Nanobody variants against a bacterial DUF433 domain-containing protein

Our target is a bacterial DUF433 domain-containing protein, or one domain of it: MGDWQYLVERPHPWRRQLYIKGRKLLASTVWQDMVVNQMSLEEAAENWNLPLAAVEEAIRYCESHQELLKLEAEEERYRLQEQGVSLEPKTTH

And here is the nanobody we start from: EVQLLESGGGEVQPGGSLRLSCAASGFTISYSYMSWYRQAPGKQREWVSTILSDGSTRYAESVKGRFTISRDNAKNTLYLQMSSLRAEDTAVYYCAKVLVLWTPGGPLFGAKIYWGQGTLVTVKP

Computed backbone of the complex, before any changes:
């Protein structure tokens, strides 16, 4: 936890995953956008205006913490639905 | 910081048209899964339309053929062109950046949504 150069804990009632230092940006946001949108490291760095080293660190963190990230993503989804958001239907194709 | 600012809402007659804009900052929309949602008085906030990073688009059944989502990557701006407006389209419209979590078991959609502040569209006789 304390050895990350670009990642930091932020106080939160239930979220434990790390943020990019100096930003309200989760490391998982950077990693997930790359995977979902098929972005290169350079494109991800451009997308978020981050050093390449920060993107690389976010990937390493996320790949080693996937179970935590899944649990917290499920918590986020349940809280959105509890707040009355009718989400985009999943595609059947 | 992810920031989204909607504009272009207003009052319009049935059958009329409006174009909504959403200025994005803190990220590049061309790499993003971007959506419009809307919330009518007394109703849940509901999905309207999505544009994916590859440019493909999806629409709620209630707006197909009447609404067109698009973007201008140079301006980092998302649009919703609304036409053939009806009273039921009256709502606050929200721009959204939608995160999809990729897991070993496949994608988990809707894990987190960054919202704009909304812009009001009123369709009146």
């Amino acid at each position: 936890m304390g050895d990350w150069q670009y990642l930091v804990e932020r106080p939160h009632p239930w979220r434990r995953q790390l943020y990019i230092k100096g930003r309200k940006l989760l490391a998982s946001t950077v990693w997930q956008d790359m995977v979902v949108n098929q972005m290169s490291l350079e494109e991800a760095a451009e997308n978020w205006n981050l050093p390449l080293a920060a993107v690389e660190e976010a990937i390493r963190y996320c790949e080693s913490h996937q179970e935590l990230l899944k649990l917290e993503a499920e918590e986020e989804r349940y809280r959105l639905q509890e707040q009355g958001v009718s989400l985009e239907p999943k595609t059947t194709h | 910081e992810v920031q989204l600012l909607e504009s272009g809402g207003g009052e319009v007659q049935p059958g009329g048209s409006l174009r909504l804009s959403c200025a994005a900052s803190g990220f590049t929309i061309s790499y993003s899964y971007m959506s419009w949602y809307r919330q009518a008085p007394g109703k849940q906030r509901e999905w309207v339309s999505t544009i994916l990073s590859d440019g493909s688009t999806r629409y709620a059944e209630s707006v197909k053929g009447r609404f067109t989502i698009s973007r201008d990557n140079a301006k980092n701006t998302l649009y919703l062109q609304m036409s053939s407006l009806r009273a039921e389209d009256t709502a606050v419209y929200y721009c959204a950046k939608v995160l999809v979590l990729w897991t070993p078991g496949g994608p988990l959609f809707g894990a987190k949504i960054y919202w704009g502040q909304g812009t009001l569209v009123t369709v009146k006789p």

The site has a helical part, including target Q32, D33, V36, N37, N47, W48 and the stretch from A73 to L80, and a loop running from target G84 to H93. The nanobody's CDR1 and CDR3 lie mainly against the helices, where its K97 forms a salt bridge with target D33. Its framework residues R45 and W47 pair with the loop's backbone, while T50 and R58 of CDR2 hold target E88.

Every structure and every shift in binding here comes from computation, not experiment. Residues are numbered straight along each chain, without an antibody scheme. Mutations are always in the nanobody, and we compare each variant with the parent sequence, meaning the best design so far.

1. We begin with Y31Q, V100H and L108M, which together are predicted to weaken binding greatly. In the parent sequence, Y31 rests on target M39, E43 and N47 and hydrogen-bonds to target E46, while V100 meets target V36. Losing that packing may matter, but the variant cannot be placed reliably enough to tell.

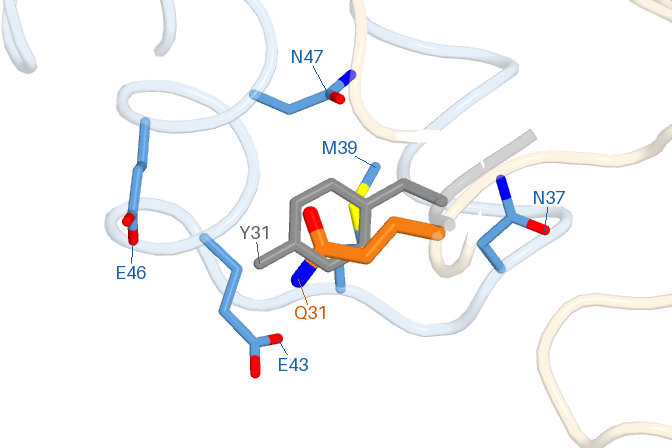
Y31Q beside target N37, M39, E43, E46 and N47, with the old side chain gray, the new one orange and the target's residues blue. Each close-up shows one of several predicted models, with close polar atoms joined by dashes; the discussion ignores those that don't recur across predictions.

2. With V100L, L108Q, K112P and Y114F, computed binding goes up. K112 holds a positive charge near target R15; proline removes it and settles against target L80 and L87. L100 keeps the contact with target V36, while Q108 and F114 only graze the target. Trading repulsion for nonpolar packing is a plausible explanation, though no mutation is isolated. This becomes the parent sequence.

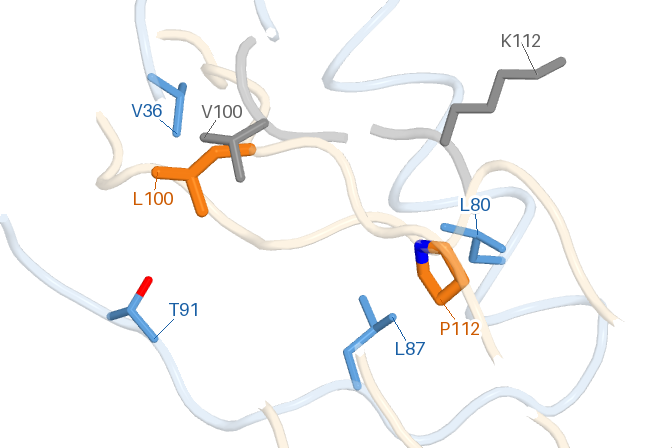
K112P and V100L with target V36, L80 and L87, the old binder laid onto the new pose.

3. S53D alone makes the modelled interaction much weaker. The CDR2 serine hydrogen-bonds to target N37 and sits against it, whereas aspartate hardly engages it. CDR3 contacts with target E74 and L80 also disappear. A small, neutral hydroxyl seems to suit this amide better than a carboxylate does.

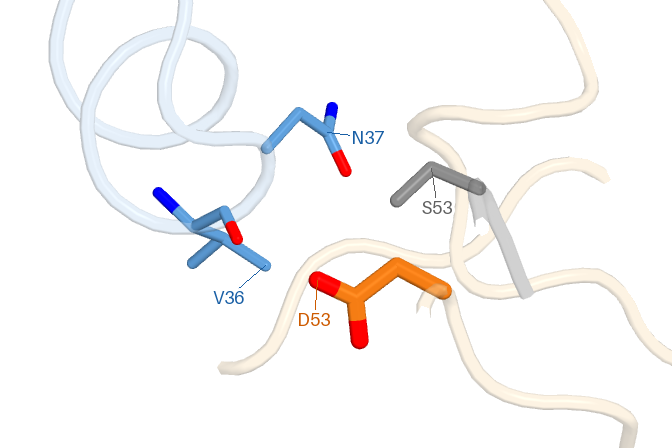
S53D beside target V36 and N37.

4. Next come Y33H, T50F, S53N and F114L, a set expected to reduce affinity sharply. No dependable complex emerges. We do know that T50 and S53 hydrogen-bond to target E88 and N37, respectively, and that phenylalanine has no hydroxyl to take over threonine's role.

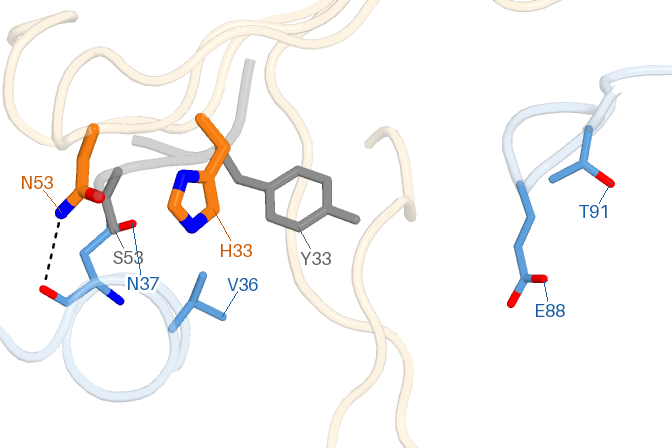
Y33H and S53N with target V36, N37, E88 and T91.

5. For Y31D, L100V, Q108R and F109R, computed binding goes down steeply. Charges replace the rings of Y31, which lies near target E43, and F109, which leans on target R77 and L87. Both could meet a like charge, but the variant's position is too uncertain to confirm that.

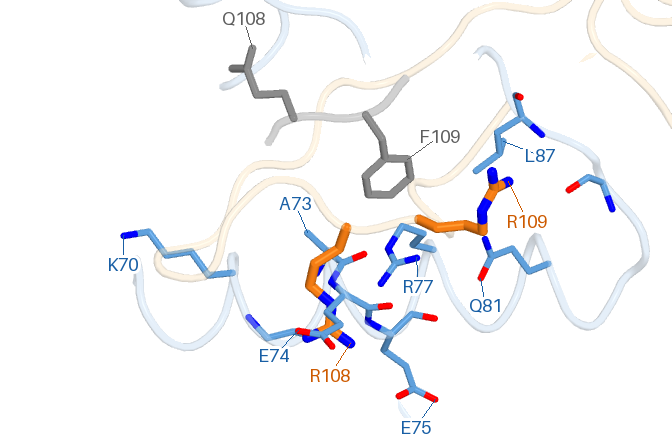
F109R and Q108R near target A73, E74, R77 and L87, the variant laid onto the earlier design's pose.

6. A111R is predicted to weaken binding. Alanine only brushes the target, while arginine gains a salt bridge to target E76, a hydrogen bond to target Q32 and contact with target A73. However, the binder's L101, P104 and P112 lose their packing against target E74, E76 or L80. The long side chain apparently costs its neighbours more than it contributes.

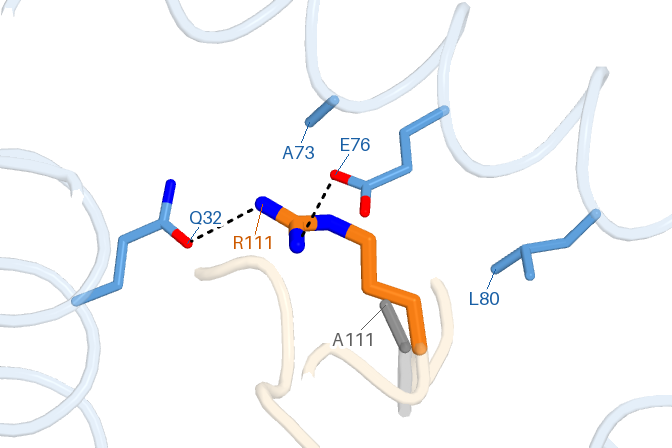
A111R among target Q32, A73, E76 and L80.

7. With Y31P, L100T and F109W, the modelled interaction gets weaker. Tryptophan spreads across target A73, E74, R77 and K90, but P31 gives up target E43 and N47, and T100 scarcely reaches target V36. Those losses may outweigh what the larger ring adds.

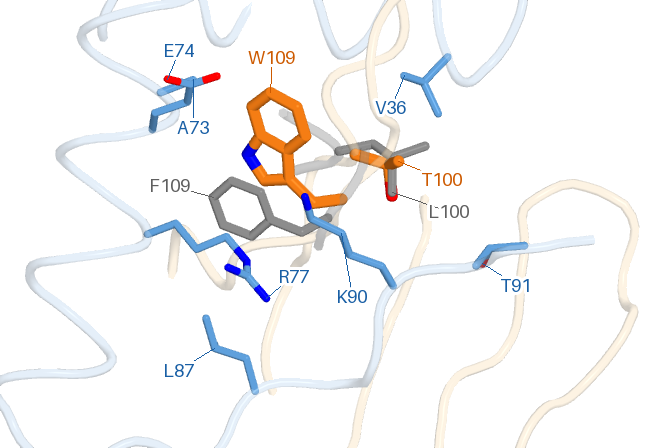
F109W and L100T with target V36, A73, E74, R77 and K90.

8. Now take Y33I, S35R, R58G and L101F: computed binding falls a long way. Glycine cannot keep the salt bridge from R58 to target E88, and phenylalanine may fit poorly where L101 meets target A73 and E76. Without a trustworthy structure, both explanations remain guesses.

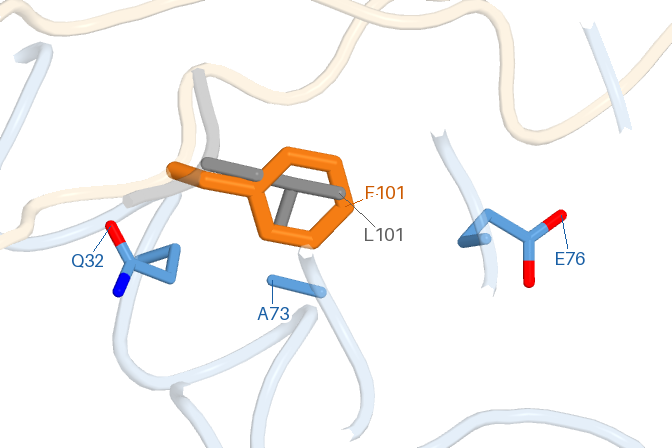
L101F beside target Q32, A73 and E76.

9. T50N, P104E and F109I are expected to reduce affinity. N50 still hydrogen-bonds to target E88, but the binder's W47 no longer does. E104 loses proline's contacts with target K70 and E74, perhaps repelled by the latter, and position 109 moves from target R77 and L87 to target E88. We cannot separate these effects.

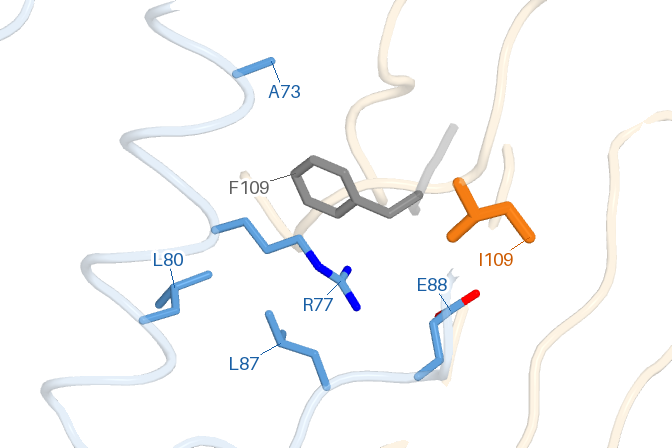
F109I with target R77, L80, L87 and E88.

10. Combining Y31D, R58Y, V98P and F109P is predicted to weaken binding severely. The variant lacks both the Y31 ring and the R58 charge that pairs with target E88, and the prolines may reshape CDR3. Its own contacts cannot be assigned with confidence.

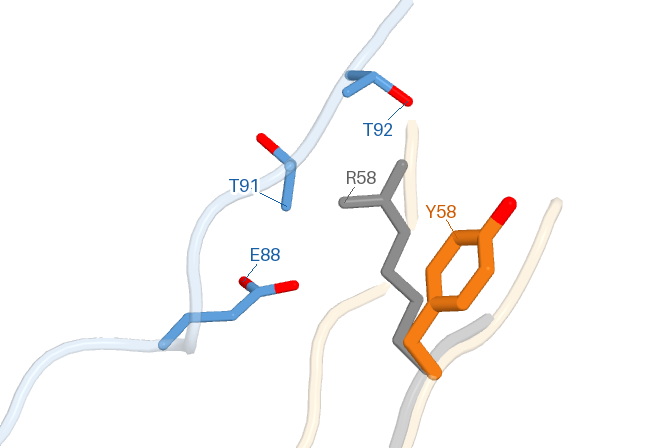
R58Y near target E88, T91 and T92, the variant laid onto the earlier design's pose.

11. With Y33F, L100D and F109P, the modelled interaction gets stronger. F33 gains nonpolar contact with target V36, and P109 lies against target E88 instead of target R77 and L87. D100 still touches target V36 but brings a negative charge close to target D33, so the set may carry a cost within its net gain. All three pass into the parent sequence.

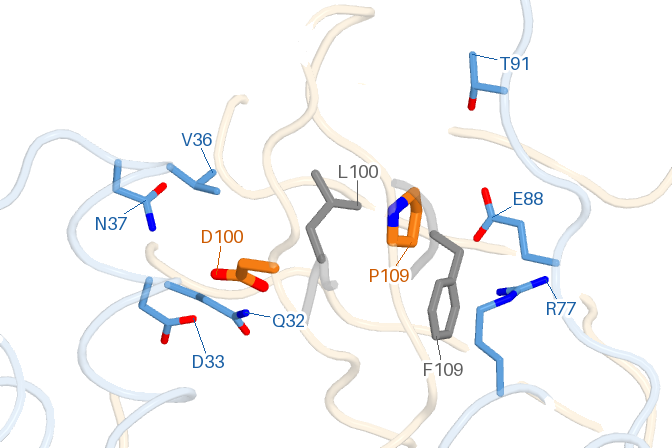
L100D and F109P with target D33, V36, R77 and E88.

12. Y31S sends computed binding down. Serine keeps the backbone hydrogen bond to target N37 and contact with target M39, but loses the ring's packing against target N37 and N47. Farther away, the binder's R45 loses its backbone bond to target G84. In this background the ring seems useful.

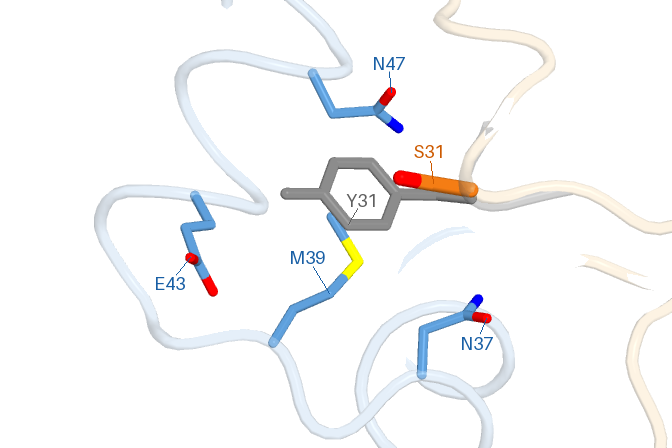
Y31S beside target N37, M39, E43 and N47.

13. Y31G is expected to reduce affinity greatly. Glycine makes only glancing contact with target N37, and even the backbone hydrogen bond is gone. Its flexibility may loosen CDR1 in a way that serine does not.

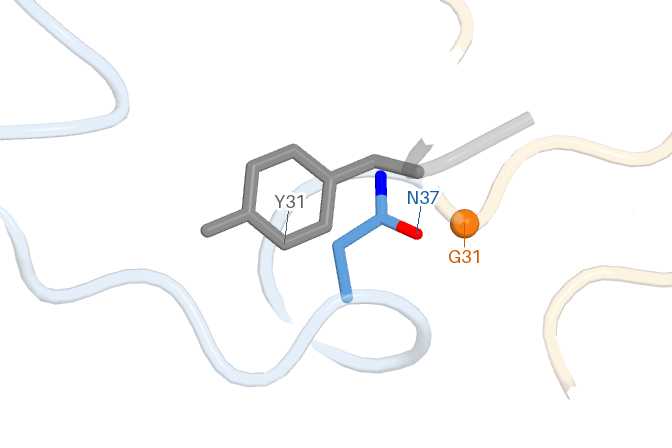
Y31G beside target N37, the old binder laid onto the new pose.

14. D100V, which restores the starting residue, is predicted to strengthen binding. Valine removes the like charge beside target D33, nestles against target Q32 and V36, and makes a backbone hydrogen bond to that glutamine. Nearby, L99 gains contact with target E76, and L101 with target A73 and R77. Relieving the repulsion probably lets CDR3 settle onto the helices. We carry this forward as the parent sequence.

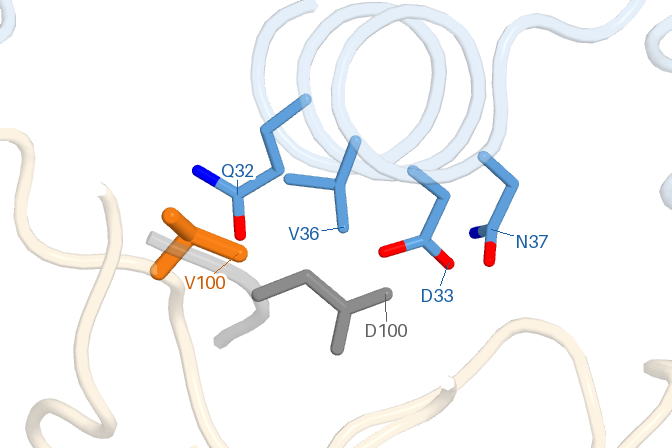
D100V among target Q32, D33, V36 and N37.

15. With F27E, V100S, L101R and G105A, the modelled interaction gets far weaker. In the parent sequence, F27 lies against target W48, V100 against target Q32 and V36, and L101 against target A73 and R77. Polar or charged replacements probably suit these places poorly, although we have no reliable arrangement to inspect.

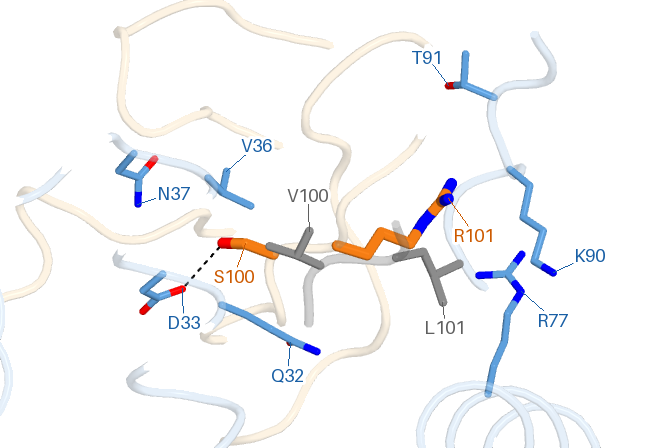
V100S and L101R with target Q32, V36 and R77.

16. We return to Y31S on the current parent sequence, and computed binding is essentially unchanged. The backbone bond to target N37 survives while the ring's packing disappears, so the local contacts don't explain why serine is tolerated now. Perhaps CDR3 with V100 compensates. The parent sequence keeps Y31.

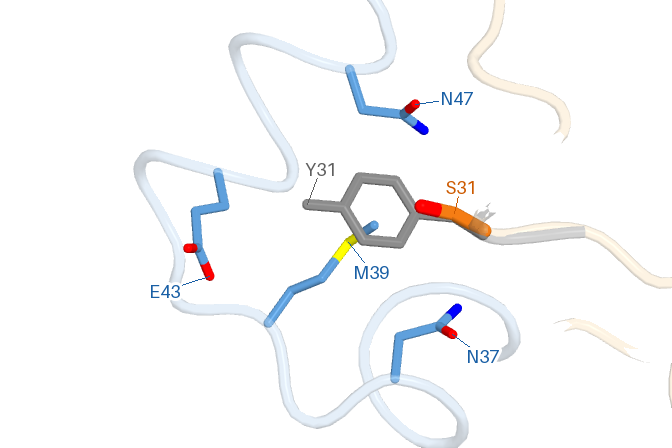
Y31S with target N37, M39, E43 and N47.

17. S32D, S35L, L101N and F114M are expected to reduce affinity substantially. D32 could put a negative charge near target D33, and N101 replaces a nonpolar partner of target A73 and R77. These are only possibilities, since the variant finds no convincing placement.

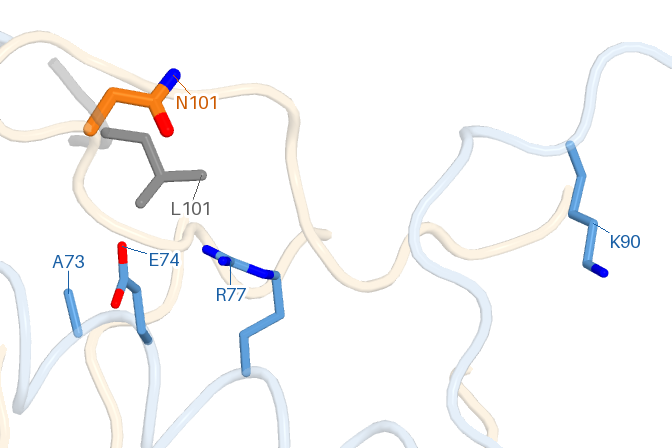
L101N near target A73, E74, R77 and K90.

18. With F27Y, S53D, V100T and F114D, computed binding drops sharply. Y27 still meets target W48, but D53 lacks the hydrogen bond to target N37, T100 lets go of target Q32, and D114 leaves target L25. S53D is damaging alone in variant 3, so it probably contributes here.

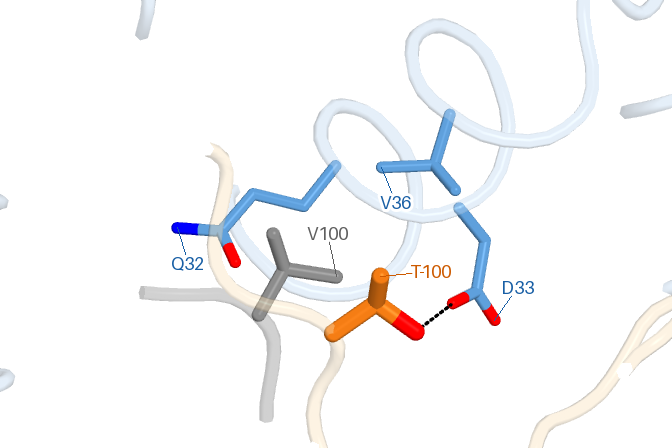
V100T beside target Q32, D33 and V36.

The best design overall is variant 14, predicted to bind far more strongly than the start, with a confidently modelled interface. It differs from the start by Y33F, L108Q, F109P, K112P and Y114F.

Here is its sequence: EVQLLESGGGEVQPGGSLRLSCAASGFTISYSFMSWYRQAPGKQREWVSTILSDGSTRYAESVKGRFTISRDNAKNTLYLQMSSLRAEDTAVYYCAKVLVLWTPGGPQPGAPIFWGQGTLVTVKP

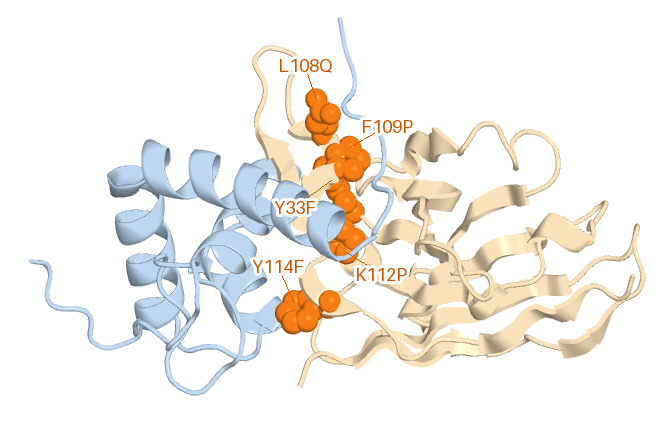
The whole final complex, with the target pale blue, the binder pale orange and the side chains that differ from the start as orange spheres.

So what does this target want? Along its loop, the predictions favor backbone pairing from R45 and W47 to target S86, with the T50 hydroxyl and the R58 positive charge directed at target E88. At target N37, they favor a small, neutral S53 and a backbone bond from position 31, where tyrosine is the safest choice and serine depends on the background. The best design also keeps an aromatic F27 on target W48 and a positive K97 at target D33.

Elsewhere, the predictions favor nonpolar side chains: F33 and V100 at target V36, L101 at target A73 and R77, P109 at target E88, P112 at target L80 and F114 at target L25. Of these, only V100 is supported by a single mutation. They disfavor aspartate at binder positions 53 and 100, glycine at 31, and arginine at 111, where even a new salt bridge comes with weaker computed binding.